Target, a DUF4325 domain-containing protein from Rhodobacterales: MLTIDLSKLTRHKVTMLTGHPRGLEARTMYALDAIDGADETAVIVAPVELDTITPSFVQGFLAASLRHLGEENLRRKYDVSHLPSFLQEDFETGLQRLLLHLRAKNKVVH

Starting design, a 79-residue minibinder: SEEELLEEIEKEIEKLLRELLKEARNVIEKIRKKYPNITYTIEVFISKEGYLVVRVTVTYANGVKQIFNADWGIDELLN

Backbone model:
Amino acid sequence: MLTIDLSKLTRHKVTMLTGHPRGLEARTMYALDAIDGADETAVIVAPVELDTITPSFVQGFLAASLRHLGEENLRRKYDVSHLPSFLQEDFETGLQRLLLHLRAKNKVVH
Amino acid sequence: SEEELLEEIEKEIEKLLRELLKEARNVIEKIRKKYPNITYTIEVFISKEGYLVVRVTVTYANGVKQIFNADWGIDELLN
Repeated sequence: MLTIDLSKLTRHKVTMLTGHPRGLEARTMYALDAIDGADETAVIVAPVELDTITPSFVQGFLAASLRHLGEENLRRKYDVSHLPSFLQEDFETGLQRLLLHLRAKNKVVH
Repeated sequence: SEEELLEEIEKEIEKLLRELLKEARNVIEKIRKKYPNITYTIEVFISKEGYLVVRVTVTYANGVKQIFNADWGIDELLN
């Protein structure tokens, strides 16, 4: 079991994790590609000052994991249950936006 | 047909812009609940890296500024 400690991103200065490029940078910092390929799970923890994680950040952070693992395995791989409920909701909102875009991309529209 | 593909792409971009604006508005409202005397500006553009970007600059009562983006890679709509 691995730990993803978001305080490495906030560094006591940042209260919000926003933006797709920031999500991609975080993905690299925590080596999520390697975690996705391993048999290990990762628990996500956050510092007390973090009050917001936006869907754009979640997209950059987890879109590649969603494509590789699928929804069910992604939810098992990344444990958000130790976060405050408002951050769990932020992650869920971002994941739902990713899933909506995935479903729209797979549909024939018109 | 190529026309149908272009219309689908336009529809997806419009949907994406609405989602990004909603994301930005939600963050602004969360900030306003804590700091009711903020002002803000919004810029919308396509970045050189190919993101549709909604950039918000928040100005706090003491003059401090904070910038955040709601953005999405347009190429991911096409792949």

The site combines a target loop carrying M16, T18 and G19, a second loop carrying D51, T52 and T54, and helical residues including H20, S56, Q59, R97 and H101. The binder meets it mainly with helix 1 and strand 3, while Y51 on strand 2 rests against the target's H20 and P21.

Every structure and outcome here comes from computation, and no affinity has been measured. Each candidate is made from the incumbent, the best design so far, and compared with it. All mutations are in the binder.

## Candidate 1: F68L

F68L is predicted to weaken binding greatly. In the starting design, F68 on strand 3 lies against the target's T18. Leucine is still hydrophobic, but it is smaller and lacks a flat ring, so it may cover this loop less well. That remains an inference, since the candidate cannot be placed reliably on the target. The starting design stays the incumbent.

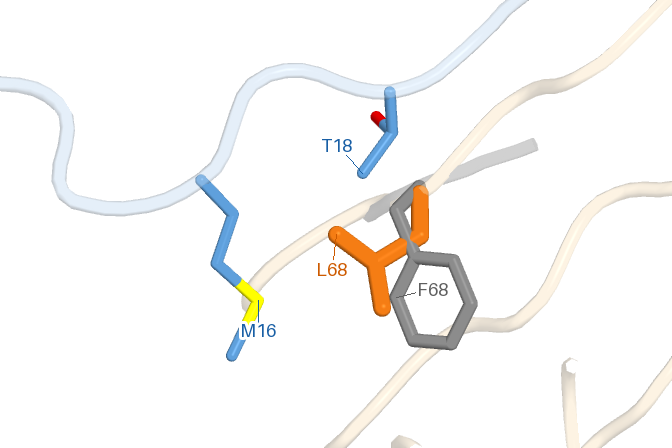
F68L near the target's M16 and T18, with the variant laid onto the earlier pose, the old side chain gray, the new one orange and target residues blue. These views use one predicted model apiece and draw its polar contacts as dashes; the text counts only contacts that most of the models share.

## Candidate 2: E10K + K22E

E10K + K22E is expected to enhance affinity. Neither helix 1 position holds a steady contact with the target before or after, so contacts do not explain the gain. The two reversals move charge along the helix without changing its total, which might suit the target's charge distribution or the helix itself. Their effects cannot be separated, and both enter the incumbent.

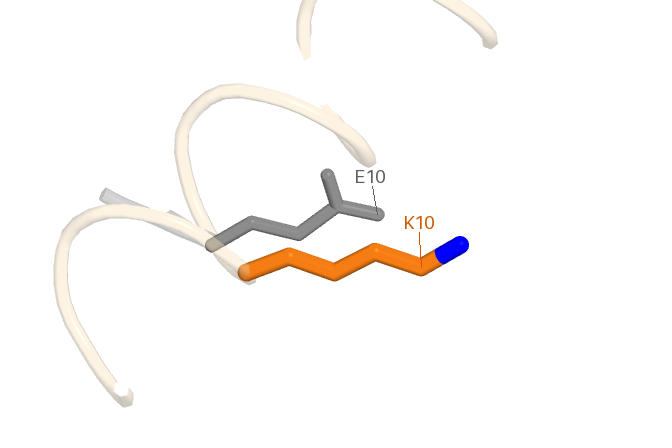
E10K, with no target residue close enough to be drawn.

## Candidate 3: L20E + I31P

With L20E + I31P, the design is expected to be a much weaker binder. Both positions are on helix 1, where L20 only grazes the target's S56 and R97, and I31 nestles against its M16. No dependable pose emerges for the candidate. Glutamate may put a charge where a hydrophobic group belongs, and proline, which lacks a backbone NH, tends to break helices. Either could be responsible, and neither is kept.

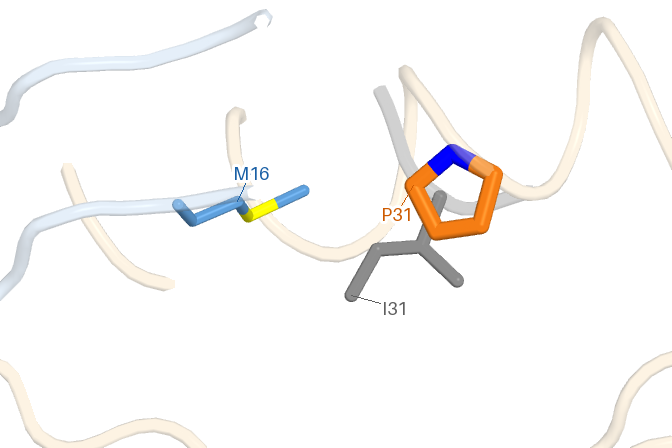
I31P beside the target's M16.

## Candidate 4: E23Q

E23Q is predicted to weaken binding sharply. E23 on helix 1 hydrogen-bonds to the target's T54 and S56, including the S56 backbone, lies against P55 and forms a salt bridge with R97. Glutamine has almost the same shape, but it is neutral and replaces one acceptor oxygen with a donor group. The resulting pose is uncertain, which suggests that this cluster of target donors needs a carboxylate. E23 stays.

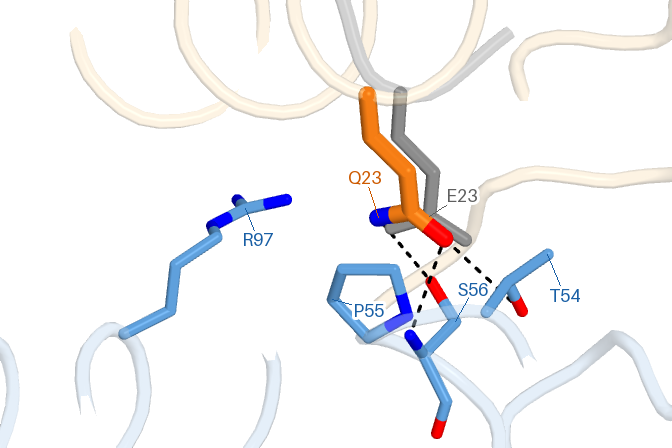
E23Q with the target's T54, P55, S56 and R97.

## Candidate 5: N69Y

N69Y is expected to reduce affinity. In the incumbent, N69 on strand 3 just brushes the target's T18, G19 and S56. Y69 hydrogen-bonds to T18 and G19, but through its own backbone, so the large ring gains no contact itself. The added bonds do not account for the loss and show that extra contacts need not mean a better design. Asparagine is retained.

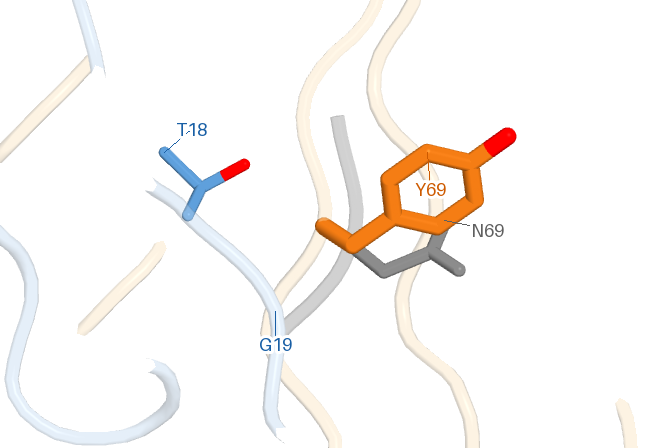
N69Y next to the target's T18 and G19.

## Candidate 6: D71E

D71E is expected to give a far weaker binder. D71 on strand 3 hydrogen-bonds to the backbone of the target's H20, while its own backbone bonds to S56. Glutamate keeps the charge but adds a methylene, and the model no longer settles on a trustworthy pose. The longer side chain probably cannot satisfy H20 while the strand stays close to S56. The incumbent keeps D71.

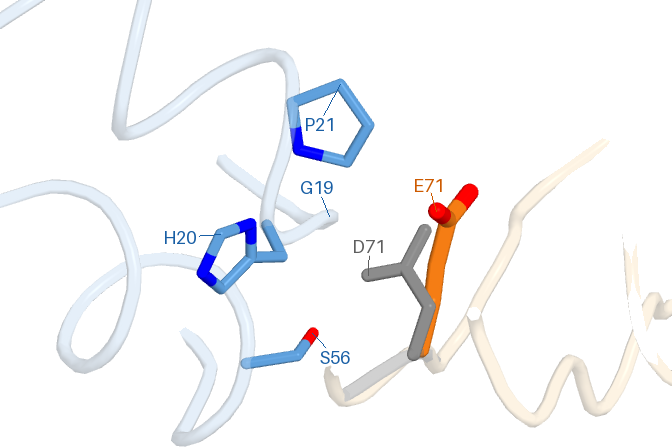
D71E among the target's G19, H20, P21 and S56.

## Candidate 7: W72Y

W72Y is predicted to strengthen binding. W72 on strand 3 spreads across the target's Q59, R97, L98 and H101, whereas Y72 touches only Q59 and H101. Elsewhere, the binder's E19 gains packing against H101, its Q66 meets M16, and the backbone of its E76 hydrogen-bonds to K105. The smaller ring may fit this partly polar surface better and let neighbouring residues settle closer. Y72 joins the incumbent.

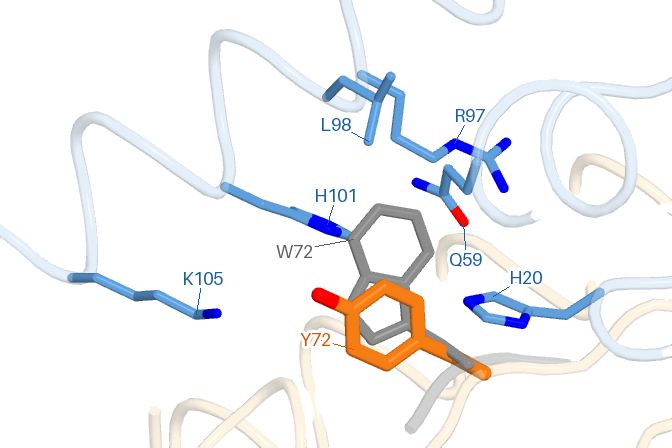
W72Y with the target's H20, Q59, R97, L98, H101 and K105.

## Candidate 8: L77I

L77I leaves predicted affinity about the same. L77 on helix 2 makes only glancing contact with the target's K105, and I77 has no lasting contact. The binder's I31 also loses its packing against M16, at no evident cost. Position 77 seems too peripheral for the branching of its side chain to matter much, and the incumbent is unchanged.

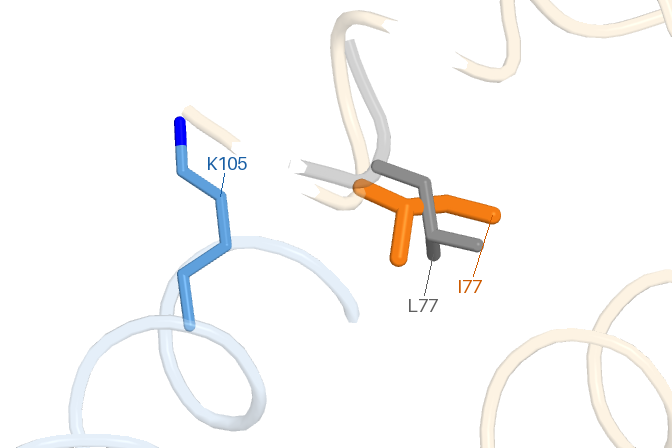
L77I near the target's K105.

## Candidate 9: A70L

A70L is predicted to weaken binding. A70 on strand 3 scarcely reaches the target's S56, while L70 presses against T18 and T54. New hydrogen bonds form from the binder's K30, N69 and D71 to the target's T52, T18 and H20, respectively. However, the binder's E23 loses its salt bridge with R97, Q66 leaves M16 and F68 leaves T18. Leucine appears to win its contacts by displacing more useful ones, so alanine stays.

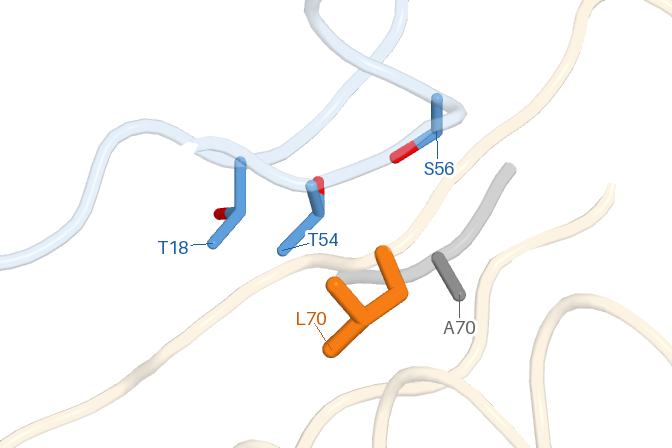
A70L with the target's T18, T54 and S56.

## Candidate 10: I31M + E76D

I31M + E76D is expected to bind about as well as the incumbent. On helix 1, methionine preserves the packing of position 31 against the target's M16, as suits another hydrophobic side chain. On helix 2, D76 loses the backbone hydrogen bond to K105 and only skims that residue and H20. The binder's K30 gains a hydrogen bond to T52, while its Q66 leaves M16. The mutations may each be neutral or may offset one another, and neither is carried forward.

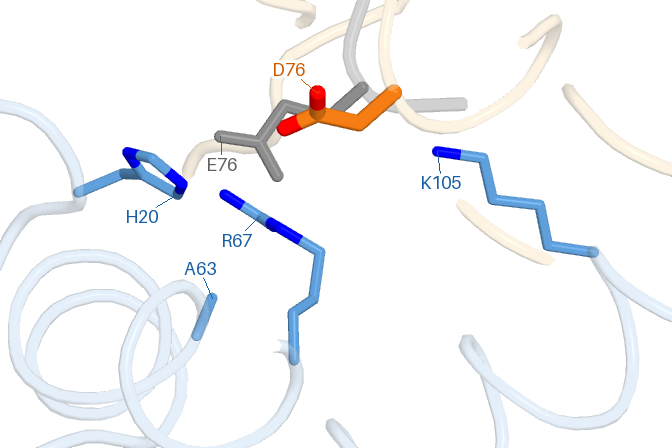
E76D with the target's H20, A63, R67 and K105.

## Candidate 11: K30S

K30S is expected to reduce affinity substantially. In the incumbent, K30 on helix 1 forms a salt bridge with the target's D90. Serine is short and neutral, and it makes only faint contact with T52. The binder also loses the packing of E19 against H101 and the backbone bond between N69 and the target's G19. Lysine's reach and charge may therefore help seat the wider interface, and it is retained.

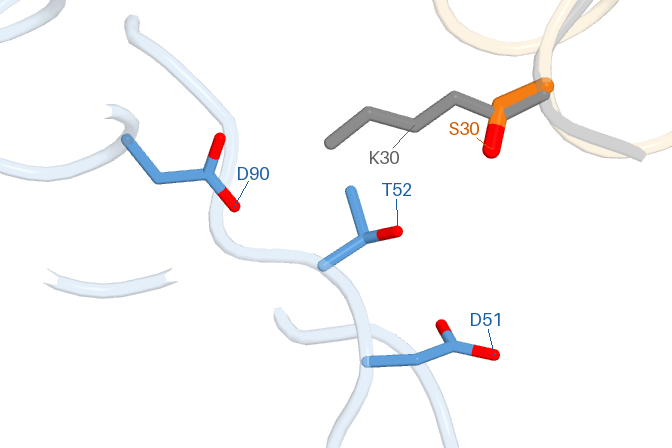
K30S near the target's D51, T52 and D90.

## Candidate 12: E23Y + D71F

E23Y + D71F is predicted to weaken binding severely. It removes both the E23 network with the target's T54, S56 and R97 and the D71 side-chain bond to the H20 backbone. Bulky rings are poor substitutes for carboxylates in such closely fitted polar sites, and no convincing pose is found. The blame cannot be divided, though E23Q and D71E already suggest that each position is sensitive. Both acids stay.

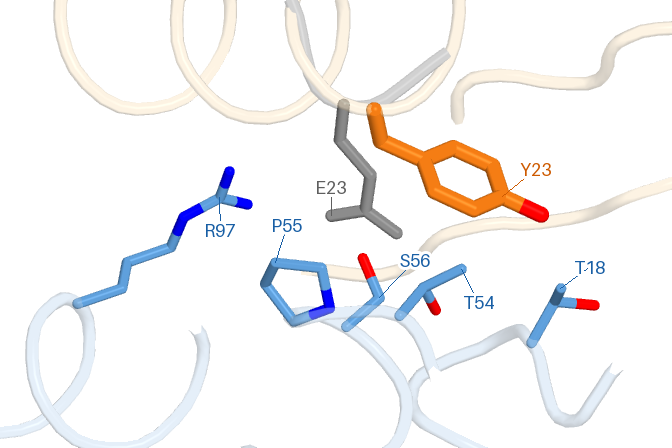
E23Y with the target's T18, T54, P55, S56 and R97, the variant laid onto the earlier pose.

## Candidate 13: K30N + Y72H

K30N + Y72H is expected to be a weaker binder. N30 gives up the salt bridge with the target's D90 and finds no steady replacement. H72 stays against the target's H101 and adds a hydrogen bond to it, but no longer covers Q59. Losing the lysine's charge is a plausible cause, consistent with K30S, although histidine's own effect is not isolated. The incumbent keeps K30 and Y72.

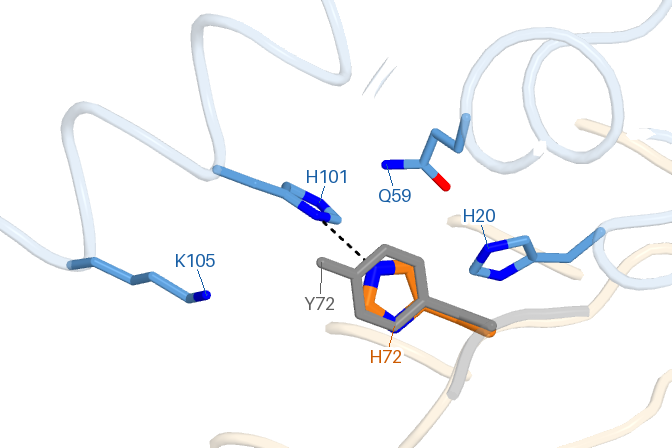
Y72H with the target's H20, Q59, H101 and K105.

## Candidate 14: Q66M + F68Y

Q66M + F68Y is expected to reduce affinity markedly. In the incumbent, these strand 3 residues both lie against the target's M16, and F68 also covers T18. M66 loses its contact, and Y68 keeps only M16. The pose shifts, and the binder's E19 stops packing against H101. Tyrosine's hydroxyl may be hard to accommodate here. Together with F68L, this suggests a close fit for phenylalanine, though Q66M could also contribute. Neither mutation is adopted.

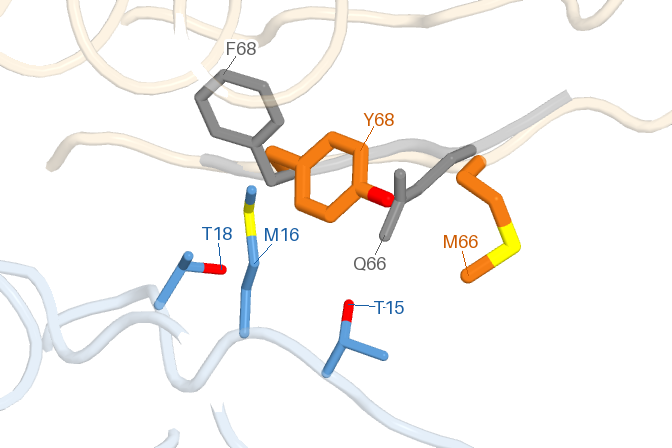
F68Y and Q66M beside the target's T15, M16 and T18.

## Candidate 15: V27T + G73P

V27T + G73P is predicted to strengthen binding. On helix 1, threonine has nearly the shape of valine and keeps the contact with the target's M16. On strand 3, G73 has no steady contact, whereas P73 rests against the target's H20. The binder's Y72 now also reaches H20, and its E76 forms a salt bridge with K105.

The gain comes despite lost contacts from the binder's E19, Q66 and N69 to H101, M16 and G19, respectively. Proline may help by adding a nonpolar surface and stiffening the backbone, but neither mutation is tested alone. Both enter the incumbent.

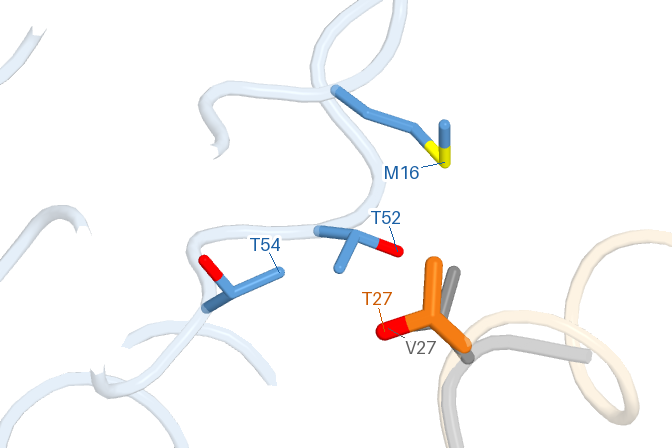
V27T with the target's M16, T52 and T54.

## Candidate 16: L78V

For L78V, no real change in affinity is expected. L78 on helix 2 has no persistent contact with the target, and V78 merely brushes its K105. Shortening a hydrophobic side chain at the edge of the interface seems to matter little, and the incumbent stands.

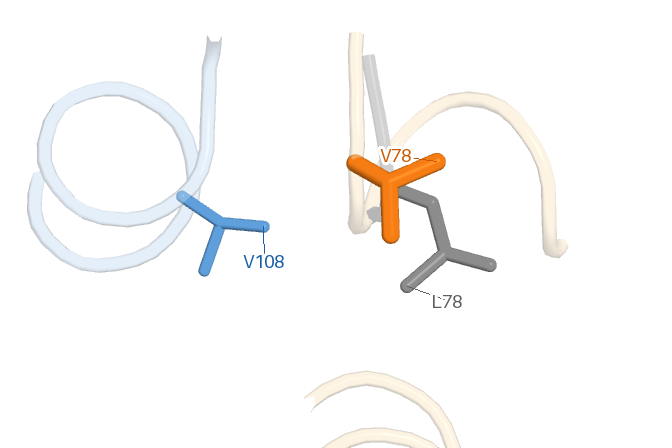
L78V near the target's V108.

## What this target wants

The best design is candidate 15: SEEELLEEIKKEIEKLLRELLEEARNTIEKIRKKYPNITYTIEVFISKEGYLVVRVTVTYANGVKQIFNADYPIDELLN

It carries E10K + K22E + V27T + W72Y + G73P and is predicted to bind far more strongly than the starting design, with a confidently modelled interface. In this complex the binder's E22, which had no steady contact when introduced, forms a salt bridge with the target's R97, and E23 no longer does. The binder's E8 pairs with K107, and its E76 with R67 and K105.

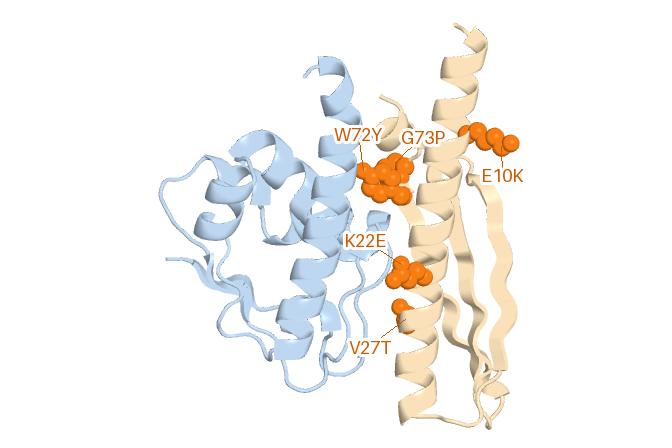
The whole final complex, with the target pale blue, the binder pale orange and side chains that differ from the start as orange spheres.

The predictions favor three charged anchors on the binder: glutamate at 23 for the target's T54 and S56, the shorter aspartate at 71 for the H20 backbone, and lysine at 30 to reach D90. Around them they favor phenylalanine at 68 against T18, a small residue at 70, and tyrosine over tryptophan at 72 against Q59 and H101. Proline at 73 beside H20 and threonine at 27 against M16 are supported only as a pair, as are K10 and E22. A hydrophobic residue at 31 also suits M16, and positions 77 and 78 tolerate the conservative swaps tried.

The predictions disfavor neutralizing E23 or K30, lengthening D71, replacing F68 with leucine, and adding bulk at 69 or 70. Proline within helix 1 and a charge at 20 are also suspect, though tested only together. At this site, precise length, charge and shape appear to matter more than the number of contacts.